A histidine on a loop, followed directly by two arginines, marks one end of this binding site on a DUF3024 domain-containing protein from Alphaproteobacteria. Beyond it lies a hydrophobic patch bordered by acidic side chains.

Target sequence: MYDLRMLYDETVARIEAFDDANGGGVGSYKNKGSCHLYLLETEAPIARLKPTGNGDEVRLGYWSHRRKWEDIDDMGGVVMPLDDALEFIANEAIFWTWT

The starting design is a helical minibinder of 84 residues: QEKSKDEAKREEVRELIQILKEIYDRAISLIENGDLNEPKYKLYRKLYKDYLDYLKELVKELGGDDDLIKAVFELEDGYFYLFN

Computed backbone of the complex, before any changes:
Amino acid sequence: MYDLRMLYDETVARIEAFDDANGGGVGSYKNKGSCHLYLLETEAPIARLKPTGNGDEVRLGYWSHRRKWEDIDDMGGVVMPLDDALEFIANEAIFWTWT
Amino acid sequence: QEKSKDEAKREEVRELIQILKEIYDRAISLIENGDLNEPKYKLYRKLYKDYLDYLKELVKELGGDDDLIKAVFELEDGYFYLFN
């Protein structure tokens, strides 16, 4: 059984690999079991990824017009494998609103 | 000072209406193409509802002139068409 720190570190490493493959410029940081993505140049928020504890699944959040992190869906959020979440973030304008 | 705040709010209303139309176009594309992309559908539903609610608040604060109220009704009809 992985301890939570090892699982979290693997997630950060995959985020960094995805960012490197897509031209770079995205930073990440850990916050109480979540990974937060931000633009390195401006420090603008991009996305929040909460590992569910089930494989590499994450619950996806965005920085809203209400100036807070929100889940995509009001009824428990949207969960997907990490690589799918990263691709979704890359292709949806809401995640880049503040950059 | 008061006119400046009112002008800024009217500009924000115009921007929200544009954002809502863009979300509508993205959502209608999913529906017309038969695209069963549940994450996109849920995202667009939430964004549309949240921005529509915010638009209603701003229109109320501006005094609810007839043109703005009509625009809100049309956008609300769009919500129910897309997501119900």

Every structure here is a model, and every verdict on binding is a prediction computed from the modeled interface, not a measurement.

At the start, the binder meets the target through its second helix. Binder P39, L43 and L47 cover the hydrophobic patch, which includes target V78, F88 and I94. Binder K46 forms salt bridges with target E70 and D74, while binder Y51 and Y54 rest against the histidine, target H65. Each trial makes substitutions in the best design so far, called the template, and is judged against it.

Trial 1 combines Y44A, K46Y and Y51W, and predicted binding is far weaker. The variant cannot be placed reliably on the target, so only the old contacts offer clues. Alanine cannot make the hydrogen bond from binder Y44 to target E92, and tyrosine lacks the charge behind the salt bridges of binder K46. Either loss could matter, as could the larger ring beside target H65.

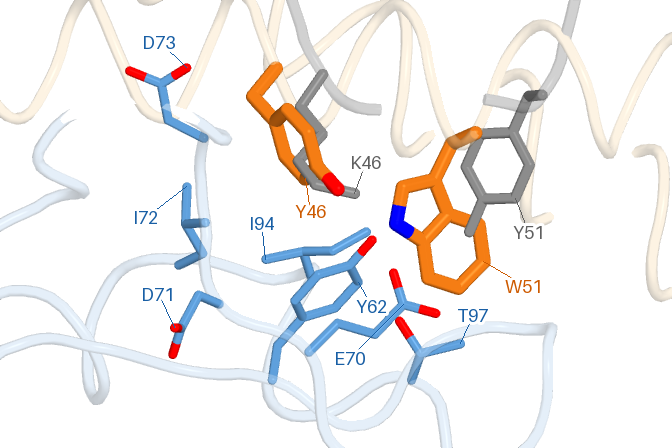
K46Y and Y51W, with old side chains in gray, new ones in orange, and target residues including Y62, E70 and I94 in blue. The close-ups each come from a single predicted structure, whose polar contacts are dashed; the description keeps to bonds found in a majority of the models.

With I19S and L47M in trial 2, predicted binding is weaker. Methionine keeps the leucine's contacts with target Y62 and I94 and adds target W98, which the binder's first helix, including S19, now also reaches. However, binder K46 loses its hydrogen bond to target Y62, and binder D50 its salt bridge to target R66. The added packing may not repay those polar losses.

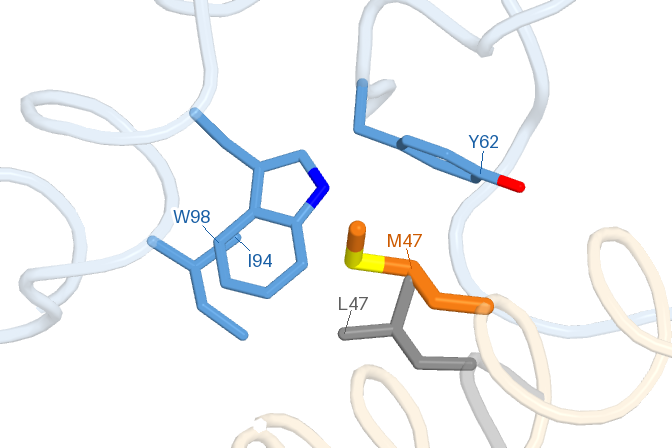
L47M beside target Y62, I94 and W98.

Trial 3 pairs P39L with F73K and gives much weaker predicted binding. Leucine touches target V78 and F88, as proline does, but misses target M80, and binder K42 loses contact with target D73 and V78. Binder position 73, in the third helix, has no lasting target contact in either form. A lysine there might disturb the binder's own fold, but the two effects cannot be separated.

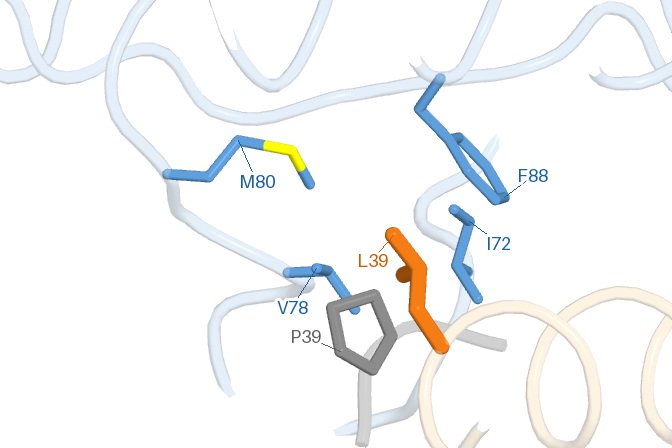
P39L among target I72, V78, M80 and F88.

P39F, Y44W and K46A make up trial 4, where predicted binding falls steeply. No dependable model of the complex emerges. Alanine necessarily gives up the salt bridges of binder K46, while the other substitutions bring larger rings to positions facing target F88 and E92. Crowding and lost polar contacts are both plausible causes.

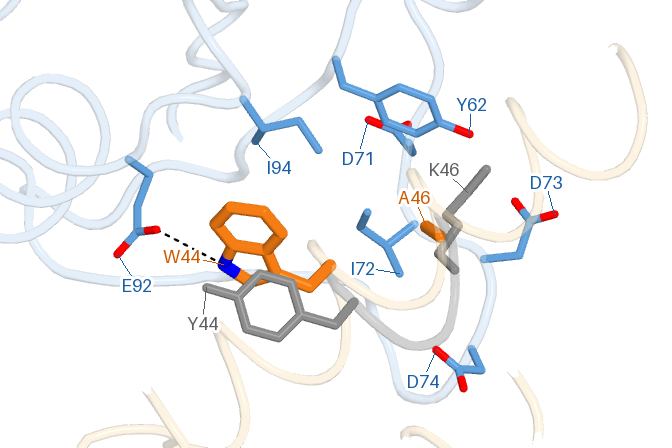
K46A and Y44W near target Y62, D74, E92 and I94.

Trial 5 introduces E15V and I19S, and predicted binding is stronger, so both enter the template. Neither position, both in the first helix, holds a consistent target contact before or after. The only gain is that binder D50 now lies against target H65, so the contacts do little to explain the result. I19S also appears in trial 2, a reminder that a substitution shares its verdict with its companions.

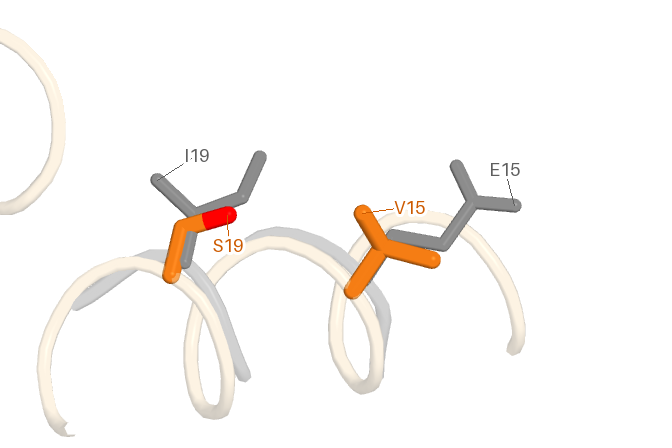
E15V and I19S, with no target residue near enough to be drawn.

In trial 6, K46S and Y51D strengthen predicted binding, and both are carried forward. Where tyrosine simply leans on target H65, aspartate forms a hydrogen bond with it, a natural pairing for a carboxylate and a histidine. Serine surrenders the lysine's bonds to target Y62 and E70 and touches only target I72. Meanwhile binder E12 gains a salt bridge to target R67, and binder L16 and R26 reach target H65 and I94, respectively. The two shorter side chains may let the first helix settle closer.

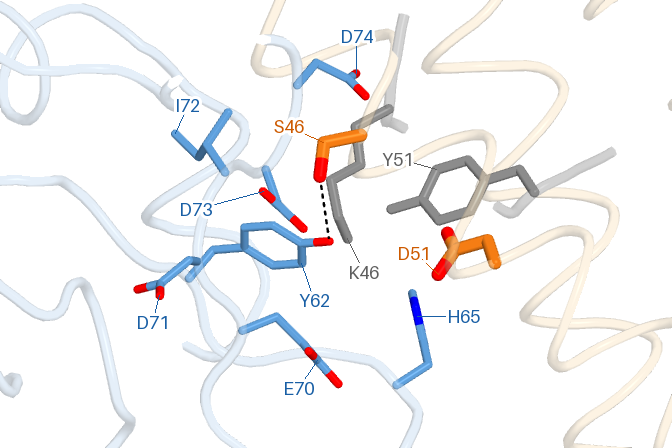
K46S and Y51D with target Y62, H65, E70 and I72.

Trial 7 makes Y44M, D50N and D51E, leaving predicted binding far weaker. Binder N50 and E51 preserve the hydrogen bonds to target Y62 and H65. Methionine, however, loses both the tyrosine's hydrogen bond to target E92 and its packing against target E92 and I94. That is the most visible damage, although the salt bridge from binder E12 to target R67 also disappears.

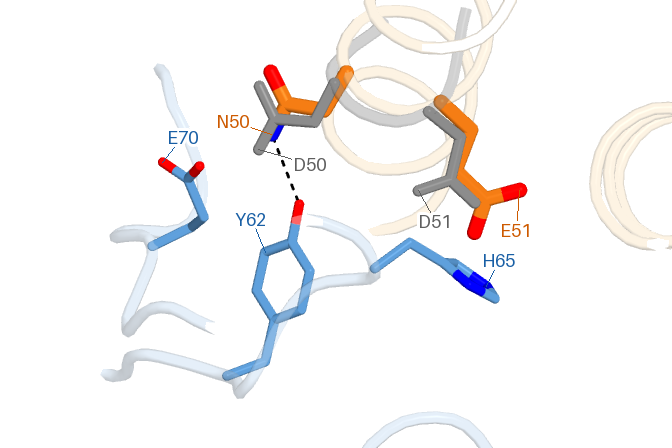
D50N and D51E alongside target Y62, H65 and E70.

After I23V and Y54E in trial 8, predicted binding is much weaker. Binder Y54 lies across target H65 and R66, whereas glutamate keeps only the arginine, and binder E57 loses its salt bridge to that same residue. Valine drops a marginal contact with target I94. A ring may serve this loop better than another negative charge, though shortening binder I23 could also cost something.

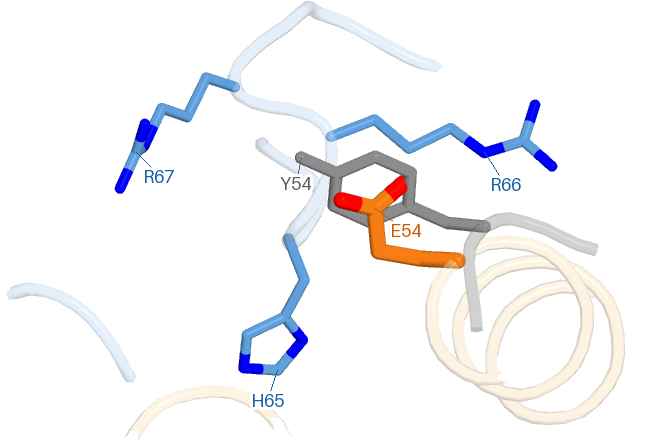
Y54E next to target H65, R66 and R67.

Trial 9, R26I with I69A, leaves predicted binding essentially unchanged, and the template stays as it is. Isoleucine only grazes target I94, where the arginine packs, and binder position 69 remains off the interface. Target E92 gains a salt bridge from binder K40 but loses packing from binder Y44, so small changes may cancel.

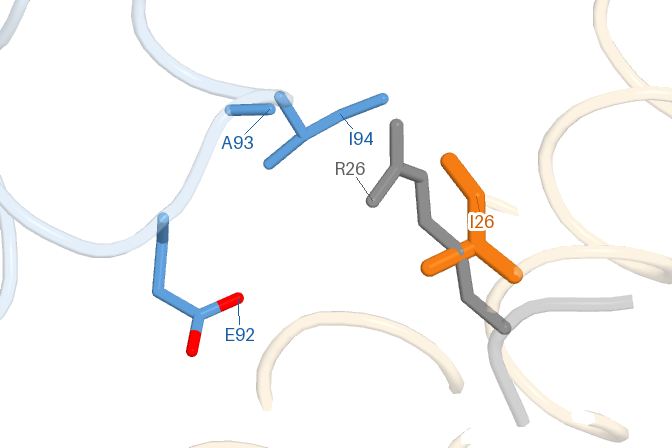
R26I near target E92, A93 and I94.

E12M and D66K, in trial 10, yield about the same predicted binding and are not kept. Methionine trades the glutamate's salt bridge with target R67 for contact with target H65, suggesting that this bridge is replaceable. Binder position 66 does not engage the target with either charge.

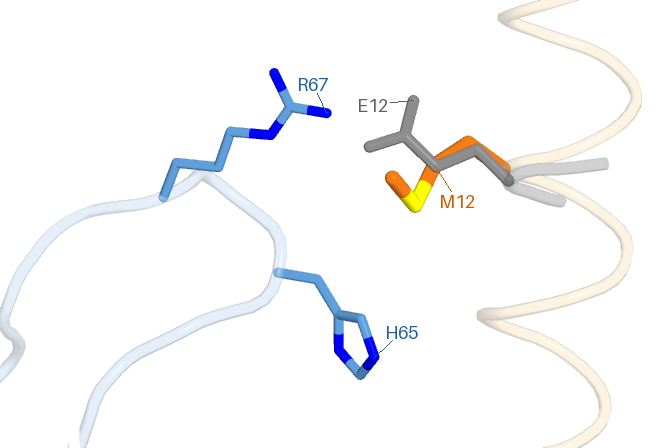
E12M with target H65 and R67.

Trial 11 brings together E22I, N37T and P39L; predicted binding is stronger, and all three join the template. Leucine retains the proline's contacts with target M80 and F88 and extends to target V78, plausibly covering the hydrophobic patch more fully. Binder I22 brushes target I94 and T97, while binder T37 gives up a faint contact with target F88. Binder S19 and I23 now meet target W98, and binder K40 pairs with target E92. Since P39L is also part of the setback in trial 3, the credit belongs to the combination.

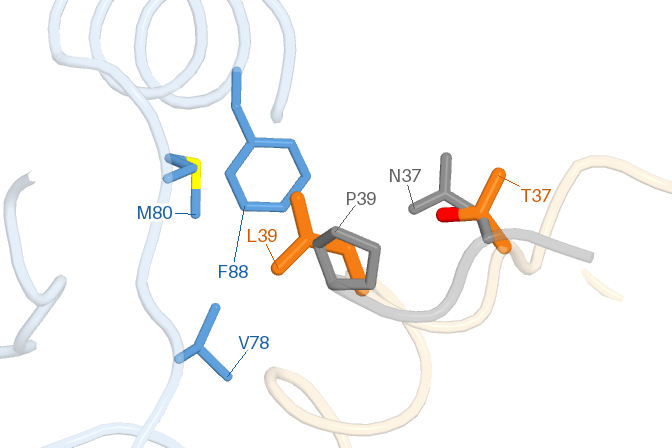
P39L and N37T beside target V78, M80 and F88.

With D51F, Y54H and F73K, trial 12 weakens predicted binding sharply. Phenylalanine touches target S64, H65 and W98 but cannot reproduce the aspartate's hydrogen bond to the histidine, although binder H54 now supplies one. Salt bridges from binder E12 to target R67 and from binder K42 to target D73 vanish. F73K again makes no stable target contact and again accompanies a large drop, which makes it suspect without proving it responsible.

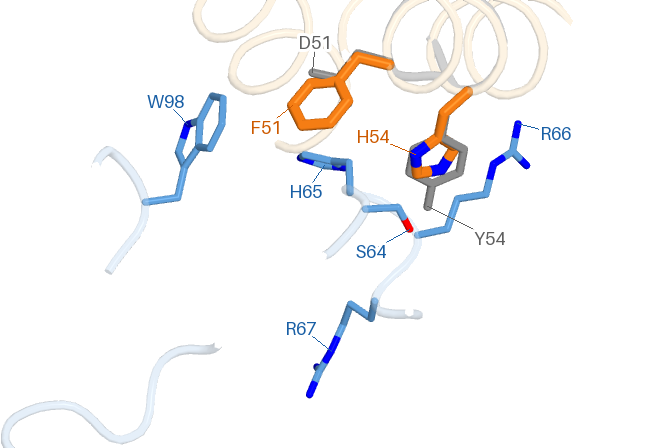
D51F and Y54H among target S64, H65, R66 and W98.

Trial 13 applies I23Y and K42N, and predicted binding is far weaker. The binder's position on the target becomes uncertain. In the template, binder K42 lies along target V78 and forms a salt bridge with target D73, a double role that short, neutral asparagine is unlikely to fill. Tyrosine may also be too bulky where binder I23 meets target W98.

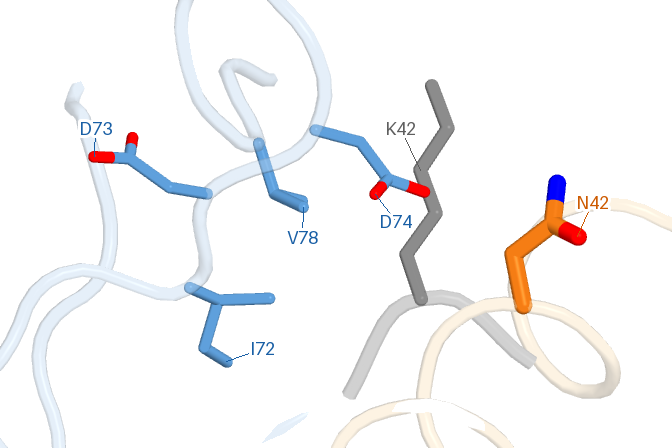
K42N near target I72, D73, D74 and V78.

For R26K and Y54E in trial 14, predicted binding comes out weaker. Lysine packs against target I94 and T97, where the arginine only skims target E92 and A93. Glutamate gains a salt bridge to target R66 but, as in trial 8, loses target H65. Bonds from binder E12 to target R67 and from binder D50 to target S64 also go, as does contact between binder S19 and target W98. The new charge pair apparently does not make up the difference.

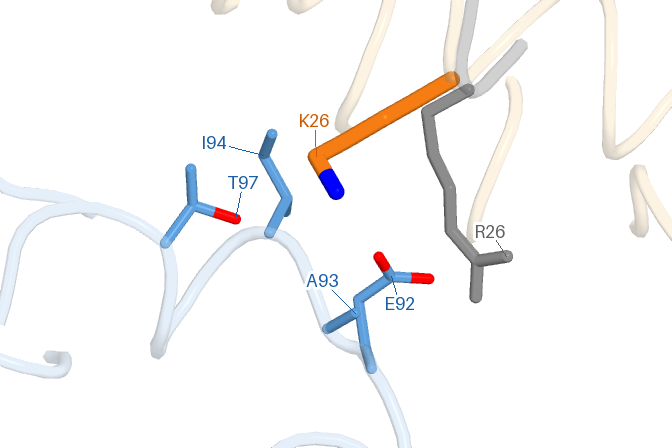
R26K with target E92, A93, I94 and T97.

Trial 15 combines K40N, L47R and D51E, and much weaker predicted binding follows. Asparagine stays on target F88 but forfeits the salt bridge to target E92. Arginine keeps the leucine's partners and adds hydrogen bonds to target T97 and the backbone of target I94, yet placing a charge on this hydrophobic surface probably carries a cost. Binder E51 still bonds to target H65, while binder S19 and I23 lose target W98.

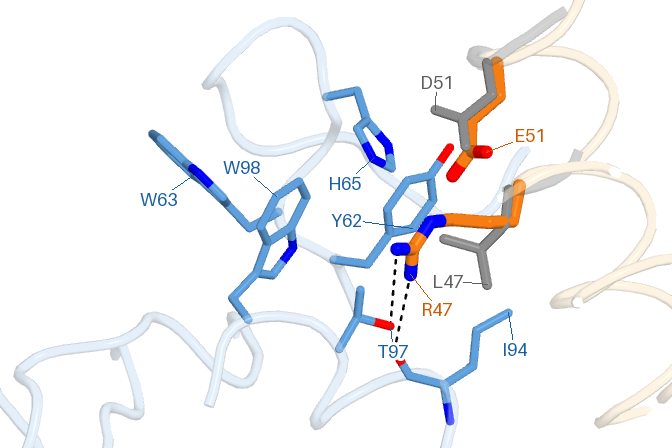
L47R and D51E among target Y62, H65, I94 and T97.

V15A, L43N and D53S, in trial 16, make predicted binding far weaker, with no trustworthy placement of the binder. In the template, binder V15 and D53 hardly reach the target, whereas binder L43 nestles among target I72, F88, E92, I94 and F95. Putting a polar amide into that largely nonpolar pocket is the likeliest cause.

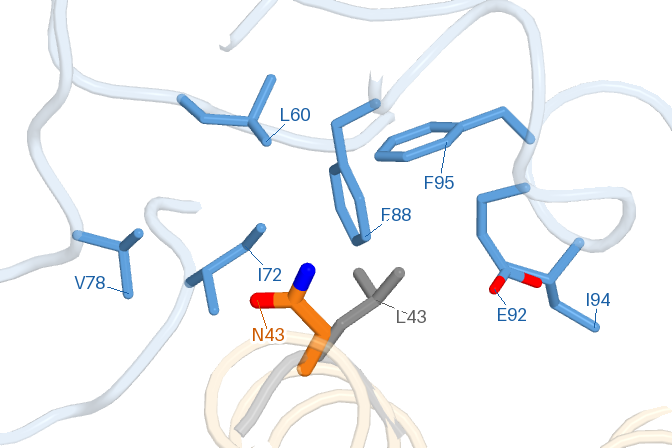
L43N, overlaid on the template's pose, with target I72, F88, I94 and F95.

In trial 17, L16H and D50W lead to considerably weaker predicted binding. Histidine touches target H65, as the leucine does. Tryptophan rests on target R66 but gives up the aspartate's salt bridge to it and its hydrogen bond to target S64. Removing a negative charge near target E70 seems too little compensation, especially as binder K42 and S46 also lose their bonds to target D73.

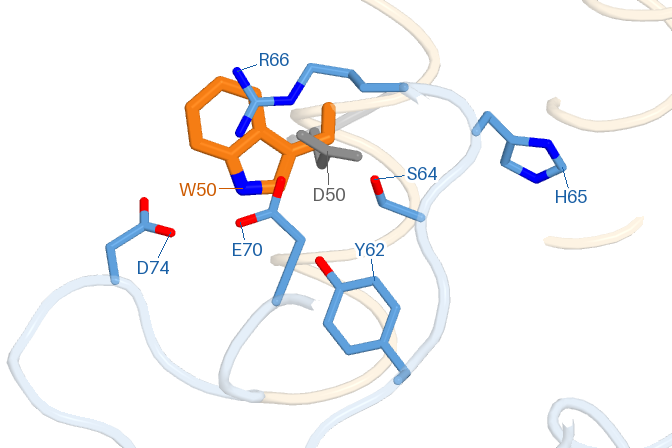
D50W beside target S64, R66 and E70.

Trial 18 pairs L30E with S46Y, and predicted binding is far weaker. The complex cannot be modeled with confidence. Binder S46 sits against target Y62 and bonds to the backbone of target D73, so a tyrosine may simply lack room. Binder L30 is outside the interface, but a charge there could unsettle the packing of the helices.

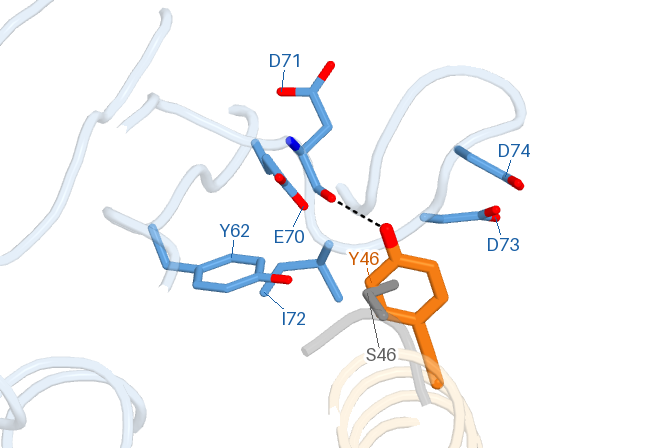
S46Y near target Y62, E70, I72 and D73.

With I22H, S46I and D53W in trial 19, predicted binding is much weaker, and no reliable bound arrangement appears. Binder I22 and D53 make only glancing contacts in the template, which points tentatively to position 46. Branched isoleucine adds bulk and has no hydroxyl to offer the backbone of target D73, though the other substitutions may contribute.

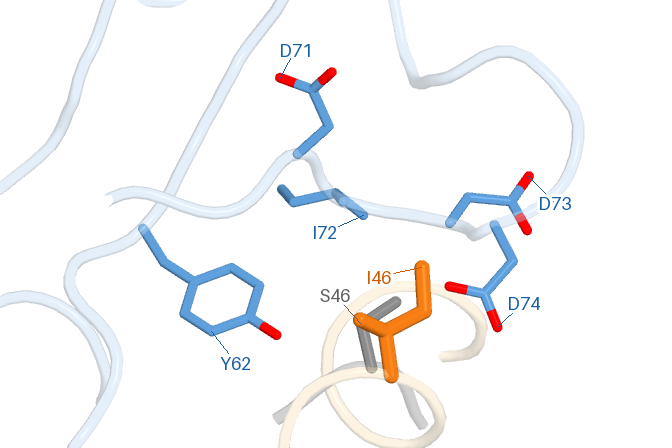
S46I, overlaid on the template's pose, with target Y62, I72 and D73.

The best design overall is the template from trial 11: QEKSKDEAKREEVRVLIQSLKIIYDRAISLIENGDLTELKYKLYRSLYKDDLDYLKELVKELGGDDDLIKAVFELEDGYFYLFN

It carries E15V, I19S, E22I, N37T, P39L, K46S and Y51D. Its predicted binding is far stronger than that of the starting design, and its interface is modeled with confidence.

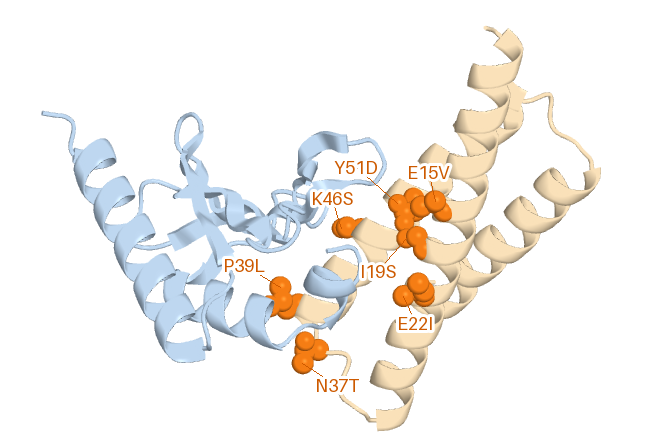
The whole final complex, with the target in pale blue, the binder in pale orange, and side chains that differ from the start as orange spheres.

Because every trial changes several residues, the preferences at single positions are inferences. The predictions favor a binder whose second helix lays leucines at 39, 43 and 47 across the target's hydrophobic patch, with S19 and I23 of the first helix meeting target W98. Along the acidic border, they favor positive or hydrogen-bonding partners: binder K40 and Y44 for target E92, and binder K42 and R45 for target D73. At the histidine loop, they favor short acids at binder positions 50 and 51, bonding to target S64, R66 and H65, backed by the ring of binder Y54. Between these regions, a small, polar serine suits binder position 46, at least when it arrives with D51.

The same predictions argue against tyrosine or isoleucine at binder position 46, polar or charged replacements for binder L43 and L47, removal of binder Y44 or Y54, and lysine in place of binder F73. They also discourage trading the aspartates at binder positions 50 and 51 for aromatic rings, which still touch the target's loop but give up the polar bonds that appear to suit it.